# Varying a minibinder against an Anaerococcus acyl carrier protein

The surface this minibinder covers on its target, an acyl carrier protein from Anaerococcus, is built mainly from a helix and neighbouring strands. Aromatic and aliphatic side chains lie there among several acidic ones.

Target sequence: MSRNKEAINLSWLVEKWTIWDNSYLKNIWLNLDTLDLIRINDDMDNNDDIEESYIDIENNMDEFVCMPGREAVNKKLAREVFMDYLGSVDRDRLFENYNEYSADEEFLDLIYELGLENKLQEFREKIAGAILLNWANEEDIKVNKDMVVIDLYNRD

Starting binder, 67 residues: MTPAQHPRLRKAADFMSQKFNLMNPANILPEDRRFVETLMAILAAGGEVTEEDLRDIEAVVQRYRGR

The predicted pose of the binder on its target:
């Protein structure tokens, strides 16, 4: 039996799961009754902010679930699969400039320099879709699969 | 432990682990931090948890409520 009354669009979950866009984001808690989100950020540096962020979760624990964290994404595997997602010309340009020591920021700078940001965004949304779909199934959350997904671990 | 109790335990452990990572360490009893860390390691390894573990983690949630 699903925990939510109405199915949640997968594309909506992907839009709200902003781990790609916010390096300070630690956790996202979703209220399955209201669809309100509580985002817990690393840059919260006083106890009152922490208490406010967690008060609603503490009082309504049965309604809340924690969305996957950053560890759900294997960044090296995602980069490898992204290179296969590209055409050979774009892949060769990245391969010539990319090295195994590149930090995420350096990789993203290179993507921007090569004009590949839209392709990367589309890829990231599909990866996130697969992660969130699998997570929702594990949590018994009813979801409408309204987008194409790429599962890094089950590409066949 | 019943099927419904395991997800409840996991959620409480996840919650306290996250909260402890953001709190001033001076406000956390060392034994509570160690308990939560141990419980998270067991869960990550697919290890077994008990009804006592559930009672204990829920007691920790209450101990730090509103802090």
């Amino acid at each position: 039996m699903s925990r939510n009354k109405e199915a949640i669009n997968l594309s909506w979950l992907v839009e709200k799961w902003t781990i790609w866009d916010n390096s300070y984001l630690k956790n996202i808690w979703l209220n399955l009754d209201t669809l309100d989100l509580i985002r817990i950020n690393d840059d919260m540096d006083n106890n009152d902010d922490i208490e406010e962020s967690y008060i609603d979760i503490e009082n309504n624990m049965d309604e809340f679930v924690c969305m996957p964290g950053r560890e759900a994404v294997n960044k090296k595997l995602a980069r490898e699969v992204f290179m296969d997602y590209l055409g050979s010309v774009d892949r060769d340009r990245l391969f010539e400039n990319y090295n195994e020591y590149s930090a995420d920021e350096e990789f993203l700078d290179l993507i921007y320099e090569l004009g590949l940001e839209n392709k990367l965004q589309e890829f990231r949304e599909k990866i996130a879709g697969a992660i969130l779909l699998n997570w929702a199934n594990e949590e018994d959350i009813k979801v409408n699969k309204d987008m194409v997904v790429i599962d890094l671990y089950n590409r066949d | 432990m019943t099927p419904a109790q395991h997800p409840r335990l996991r959620k409480a452990a996840d919650f306290m682990s996250q909260k402890f990572n953001l709190m001033n360490p001076a406000n956390i009893l060392p034994e509570d931090r160690r308990f939560v860390e141990t419980l998270m390691a067991i869960l990550a390894a697919g290890g077994e948890v008990t009804e006592e573990d559930l009672r204990d983690i829920e007691a920790v949630v209450q101990r730090y409520r509103g802090r």

All structures and outcomes here are computed, and none has been checked by experiment. Each trial makes one change to the reference, the best design so far.

## Trial 1: Q18Y

Gln18, on the binder's first helix, rests against target Asn27 and Trp29 and hydrogen-bonds to the latter. The Q18Y form is predicted to perform far worse than the reference. It has no reliable placement on the target, perhaps because the bulky ring cannot reproduce the amide's fit.

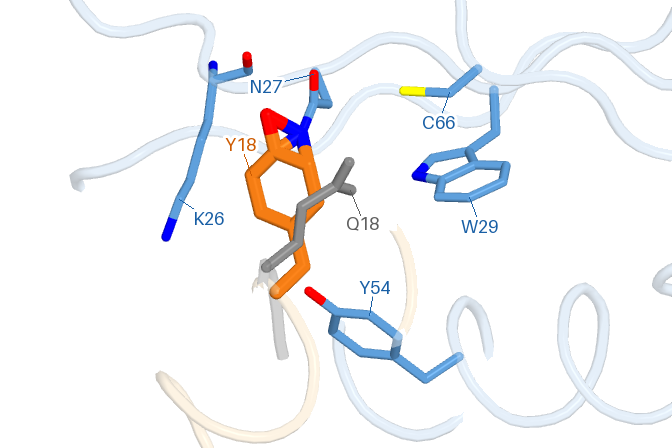
Q18Y near target Asn27 and Trp29, with the old side chain gray, the new one orange and target residues blue. Dashes in these pictures mark polar contacts in a single prediction; a bond that most other predictions lack is treated as absent in the text.

## Trial 2: L22W

Here L22W is examined, replacing a first-helix leucine that touches target Ile50 and Tyr54. Predicted binding is enhanced, and this design becomes the reference. Trp22 keeps both contacts and reaches target Glu51, so the larger side chain probably covers more of the helix. Elsewhere, binder Arg10 gains a salt bridge to target Glu139.

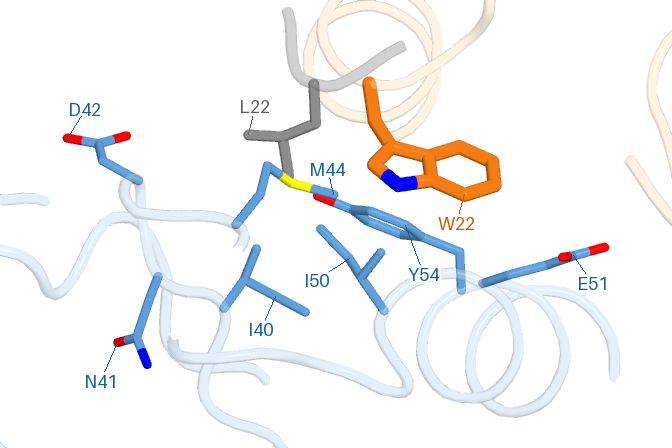
L22W beside target Ile50, Glu51 and Tyr54.

## Trial 3: Q18H

Binder Gln18 now touches target Tyr54 as well as Asn27 and Trp29. In a word, the prediction for Q18H is worse. His18 hydrogen-bonds to Asn27 and makes a backbone hydrogen bond with Tyr54, but loses Trp29 altogether, which may explain the decline.

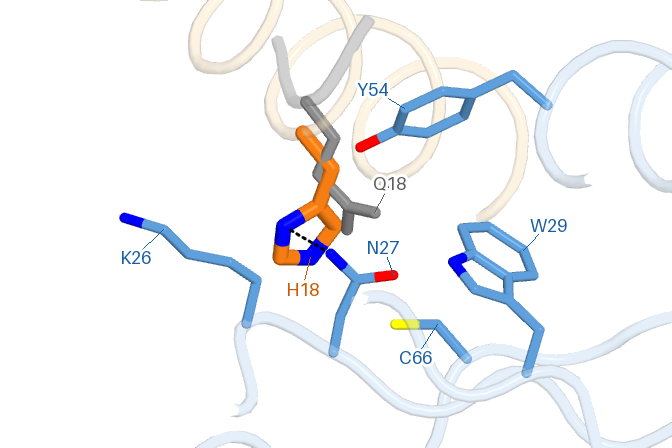
Q18H among target Asn27, Trp29 and Tyr54.

## Trial 4: R65F

Arg65, in a loop near the binder's end, lies against target Glu58 and Asn59, hydrogen-bonding to Asn59 and the Glu58 backbone. When R65F is introduced, modelled binding declines sharply. No dependable bound arrangement emerges, plausibly because a phenyl ring cannot supply those hydrogen bonds.

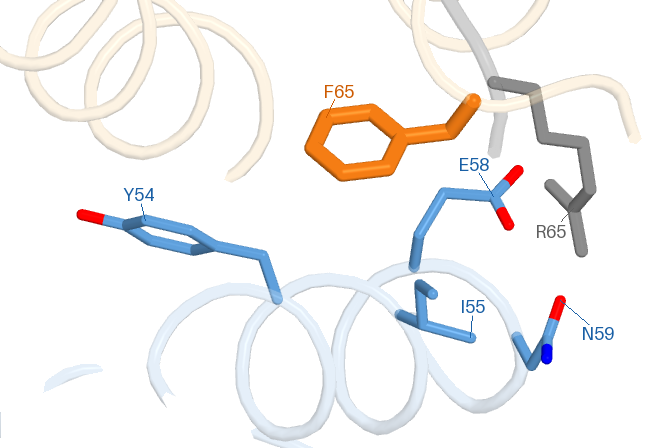
R65F near target Glu58 and Asn59.

## Trial 5: F15Y

Phe15, on the first helix, nestles among target Trp29, Tyr54, Ile57, Glu58 and Met61. The F15Y form is expected to perform much worse than the reference. Its position on the target is uncertain; the added hydroxyl may lack room or a polar partner in this largely hydrophobic site.

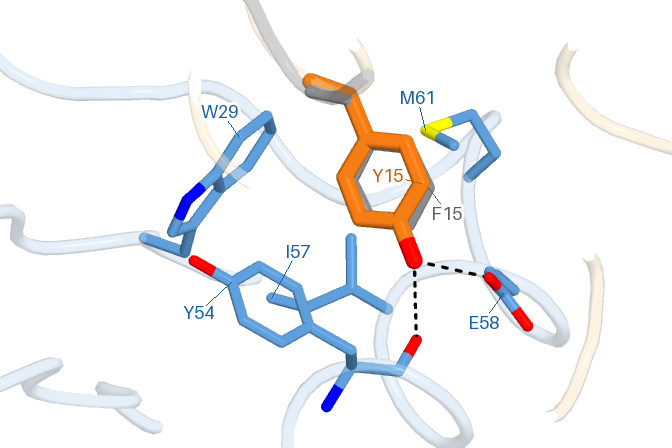
F15Y among target Trp29, Tyr54, Ile57 and Met61.

## Trial 6: F15L

Here F15L is examined, putting an aliphatic side chain in the same site. Computed binding is diminished, and the binder again cannot be placed with confidence. Leucine is hydrophobic but probably fills the space less well than a flat ring.

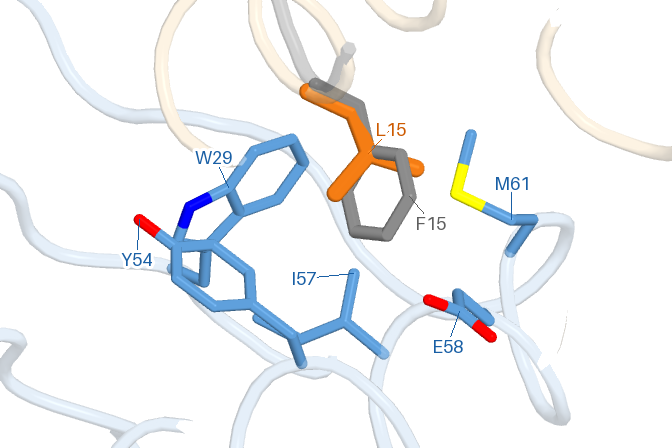
F15L among target Trp29, Tyr54, Ile57 and Met61.

## Trial 7: P7R

Pro7, early in the first helix, only grazes target Glu138. The predicted verdict on P7R is far better, and the change is carried forward. Arg7 lies against target Glu139. A long, positive side chain likely suits the acidic run from Glu138 to Asp140.

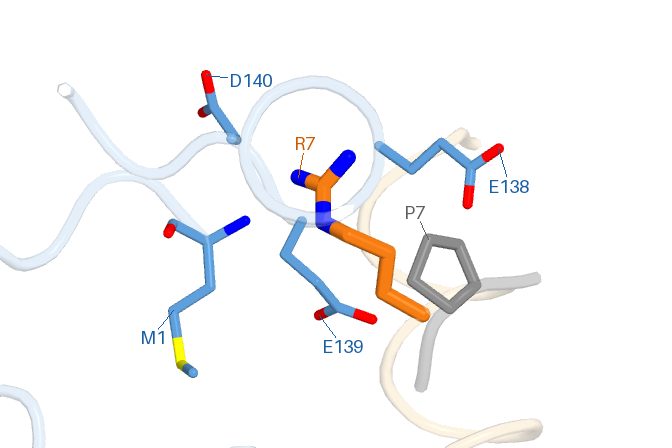
P7R beside target Glu138, Glu139 and Asp140.

## Trial 8: D14I

Asp14, on the first helix, has no lasting contact with the target. When D14I is introduced, predicted binding improves, giving a new reference. Ile14 meets target Trp29 and Cys66, apparently extending the hydrophobic interface over the strands where a carboxylate offers little.

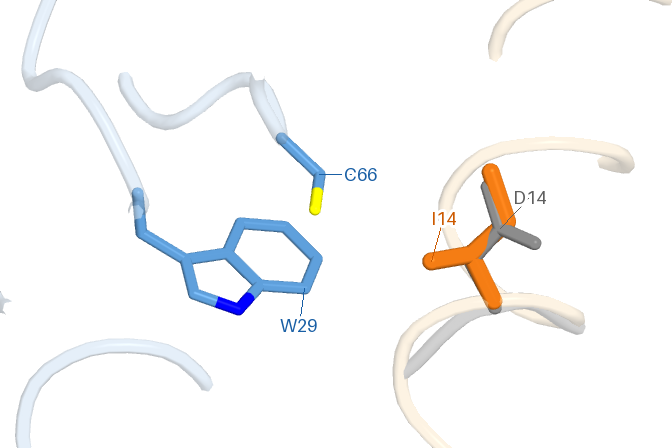
D14I beside target Trp29 and Cys66.

## Trial 9: G46A

Gly46 sits in a binder loop and makes no consistent target contact. The G46A form is predicted to perform on a par with the reference and is not kept. Ala46 is equally uninvolved, which probably explains the tie.

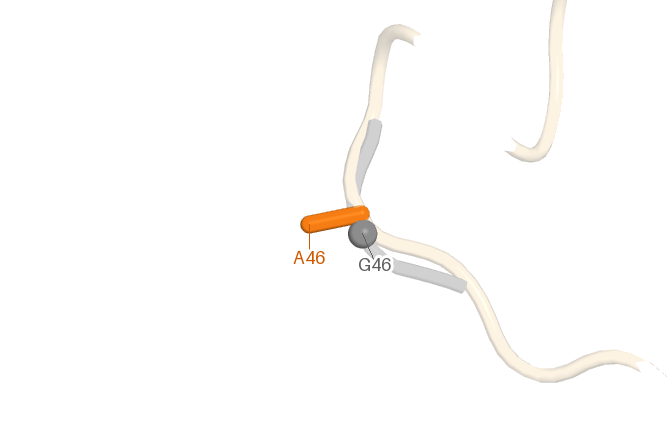
G46A, with no target residue near enough to draw.

## Trial 10: W22F

Here W22F is examined. In the reference, binder Trp22 touches target Ile50, Glu51 and Tyr54 and hydrogen-bonds to Asn47. Modelled binding is essentially unaffected, so tryptophan stays. Phe22 retains only Ile50 and Tyr54, suggesting that these are the contacts that matter. Tyr54 also gains a hydrogen bond from binder Gln18 in place of a backbone one, and loses contact with binder Lys19.

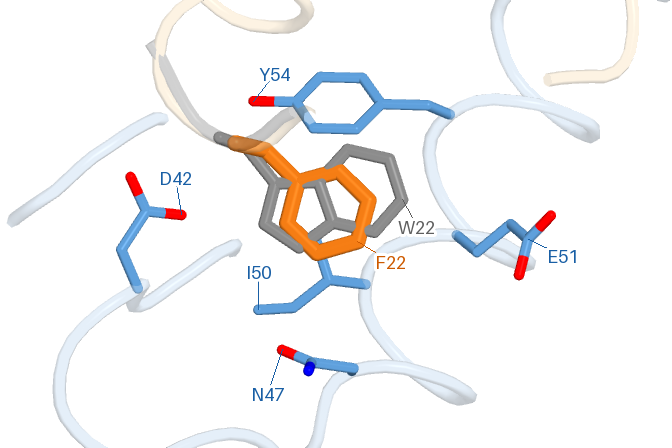
W22F near target Asn47, Ile50 and Tyr54.

## Trial 11: K19G

Lys19, on the first helix, leans on target Tyr54 and forms a salt bridge with Glu58. In a word, the computed result for K19G is worse. Gly19 keeps neither contact, and binder Trp22 loses its hydrogen bond to target Asn47. The missing side chain is the likely cause, though glycine may also loosen the helix.

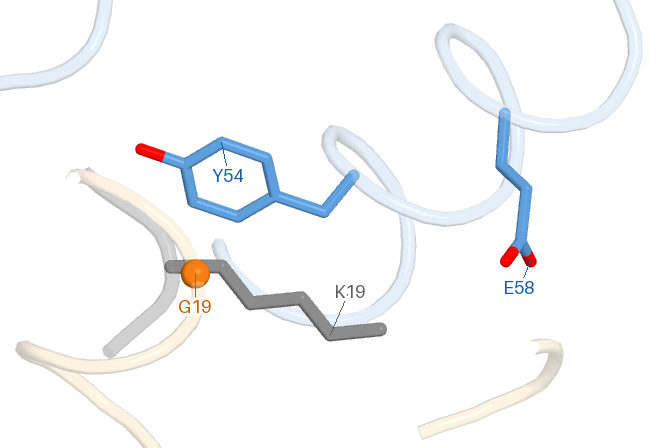
K19G beside target Tyr54 and Glu58.

## Trial 12: R10E

Arg10, on the first helix, forms a salt bridge with target Glu139. When R10E is introduced, predicted binding falls steeply. Glu10 finds no stable partner, binder Ile14 loses target Cys66, and binder Trp22 loses its bond to target Asn47. Reversing the charge probably turns attraction into repulsion.

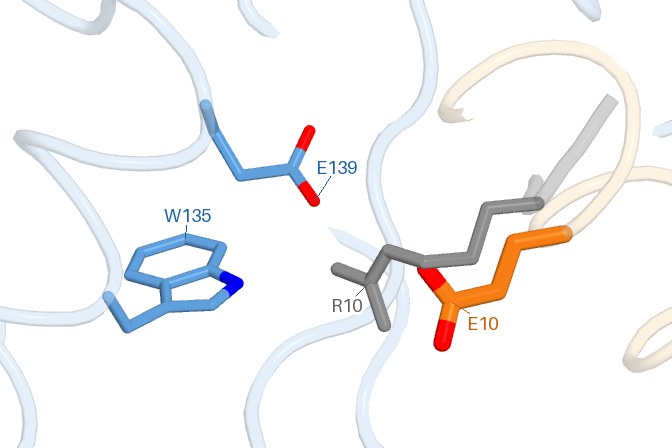
R10E near target Trp135 and Glu139.

## Trial 13: Y64E

Tyr64, on the binder's third helix, only brushes target Glu58. The Y64E form is predicted to perform far worse than the reference, with no trustworthy placement. So slight a contact does not explain this. The ring may support the binder's fold, or the acidic surface may disfavor another negative charge.

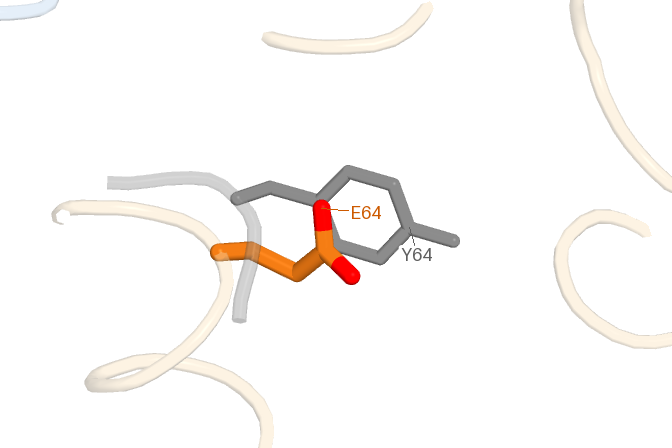
Y64E laid onto the earlier design's pose, with no target residue near enough to draw.

## Trial 14: W22I

Here W22I is examined, removing the binder ring that meets target Asn47, Ile50, Glu51 and Tyr54. Expected binding is about the same, and the reference stands. Ile22 keeps all but the Asn47 hydrogen bond, so this position does not seem to need an aromatic ring.

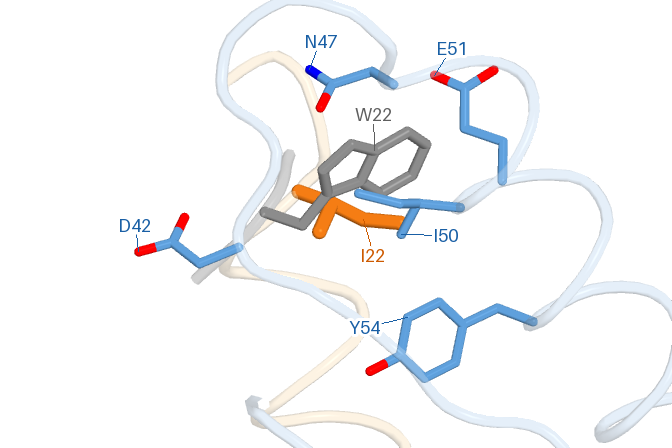
W22I beside target Ile50, Glu51 and Tyr54.

## Trial 15: W22Y

W22Y swaps that same tryptophan for a smaller ring bearing a hydroxyl. In a word, the prediction is neutral, and tryptophan is retained. Tyr22 trades target Asn47 and Glu51 for Ile40 and Asp42. It still covers Ile50 and Tyr54, which again appears sufficient.

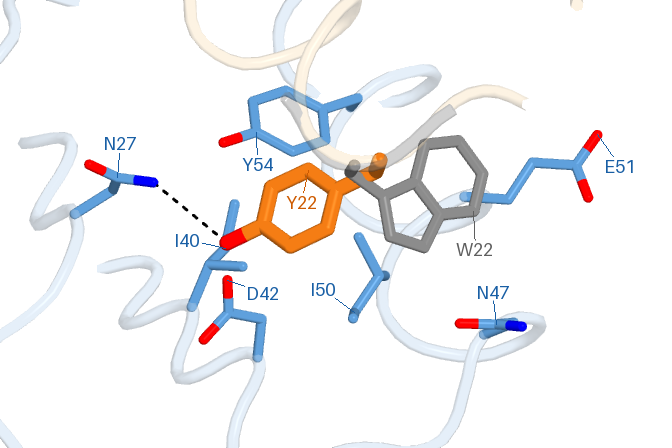
W22Y among target Ile40, Asp42, Ile50 and Tyr54.

## Trial 16: V61L

Binder Val61, on the third helix, makes only glancing contact with target Met61. When V61L is introduced, modelled binding holds steady, and the change is not kept. Leu61 is just as marginal, so its extra carbon seems to add little.

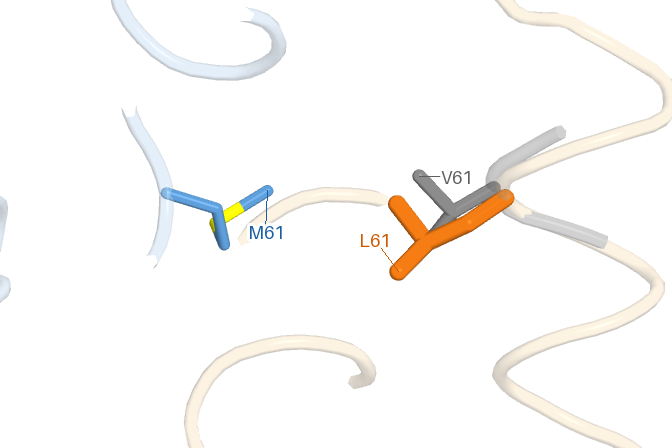
V61L near target Met61.

## The resulting design

The best design of the series carries P7R, D14I and L22W. Its interface is modelled with confidence, and it is predicted to bind far better than the start.

Final binder: MTPAQHRRLRKAAIFMSQKFNWMNPANILPEDRRFVETLMAILAAGGEVTEEDLRDIEAVVQRYRGR

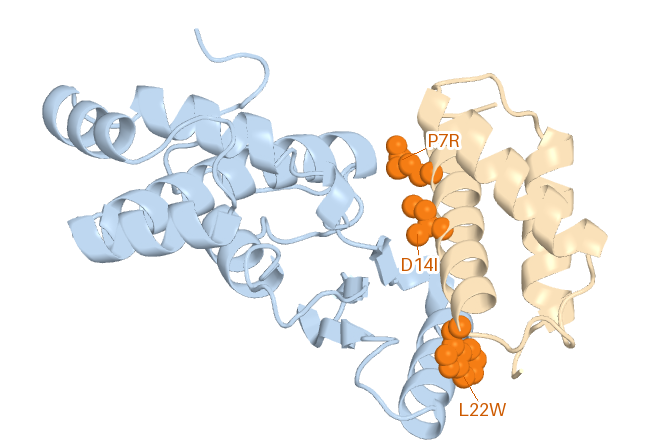
The final complex, with the target pale blue, the binder pale orange and side chains that differ from the start as orange spheres.

## What this target wants from a binder

The predictions favor an interface carried by the binder's first helix. At its centre, Phe15 fits among target Trp29, Tyr54, Ile57 and Met61, where neither tyrosine nor leucine substitutes. A hydrophobic residue at binder position 14 covers target Trp29 and Cys66, while binder Gln18 hydrogen-bonds to Trp29 and is preferred to histidine or tyrosine. Position 22 is more tolerant: tryptophan, phenylalanine, tyrosine and isoleucine serve about equally over target Ile50 and Tyr54. Leucine touches both yet ranks below tryptophan in an earlier background, so those contacts are not the whole explanation.

Around this core, the predictions favor positive side chains. In the final model, binder Arg7, Arg10 and Lys19 pair with target Asp140, Glu139 and Glu58 respectively, and binder Arg65 hydrogen-bonds to target Glu58 and Asn59. The predictions argue against glutamate at binder positions 10 and 64, glycine at 19 and phenylalanine at 65, and show no benefit from the small enlargements at 46 and 61.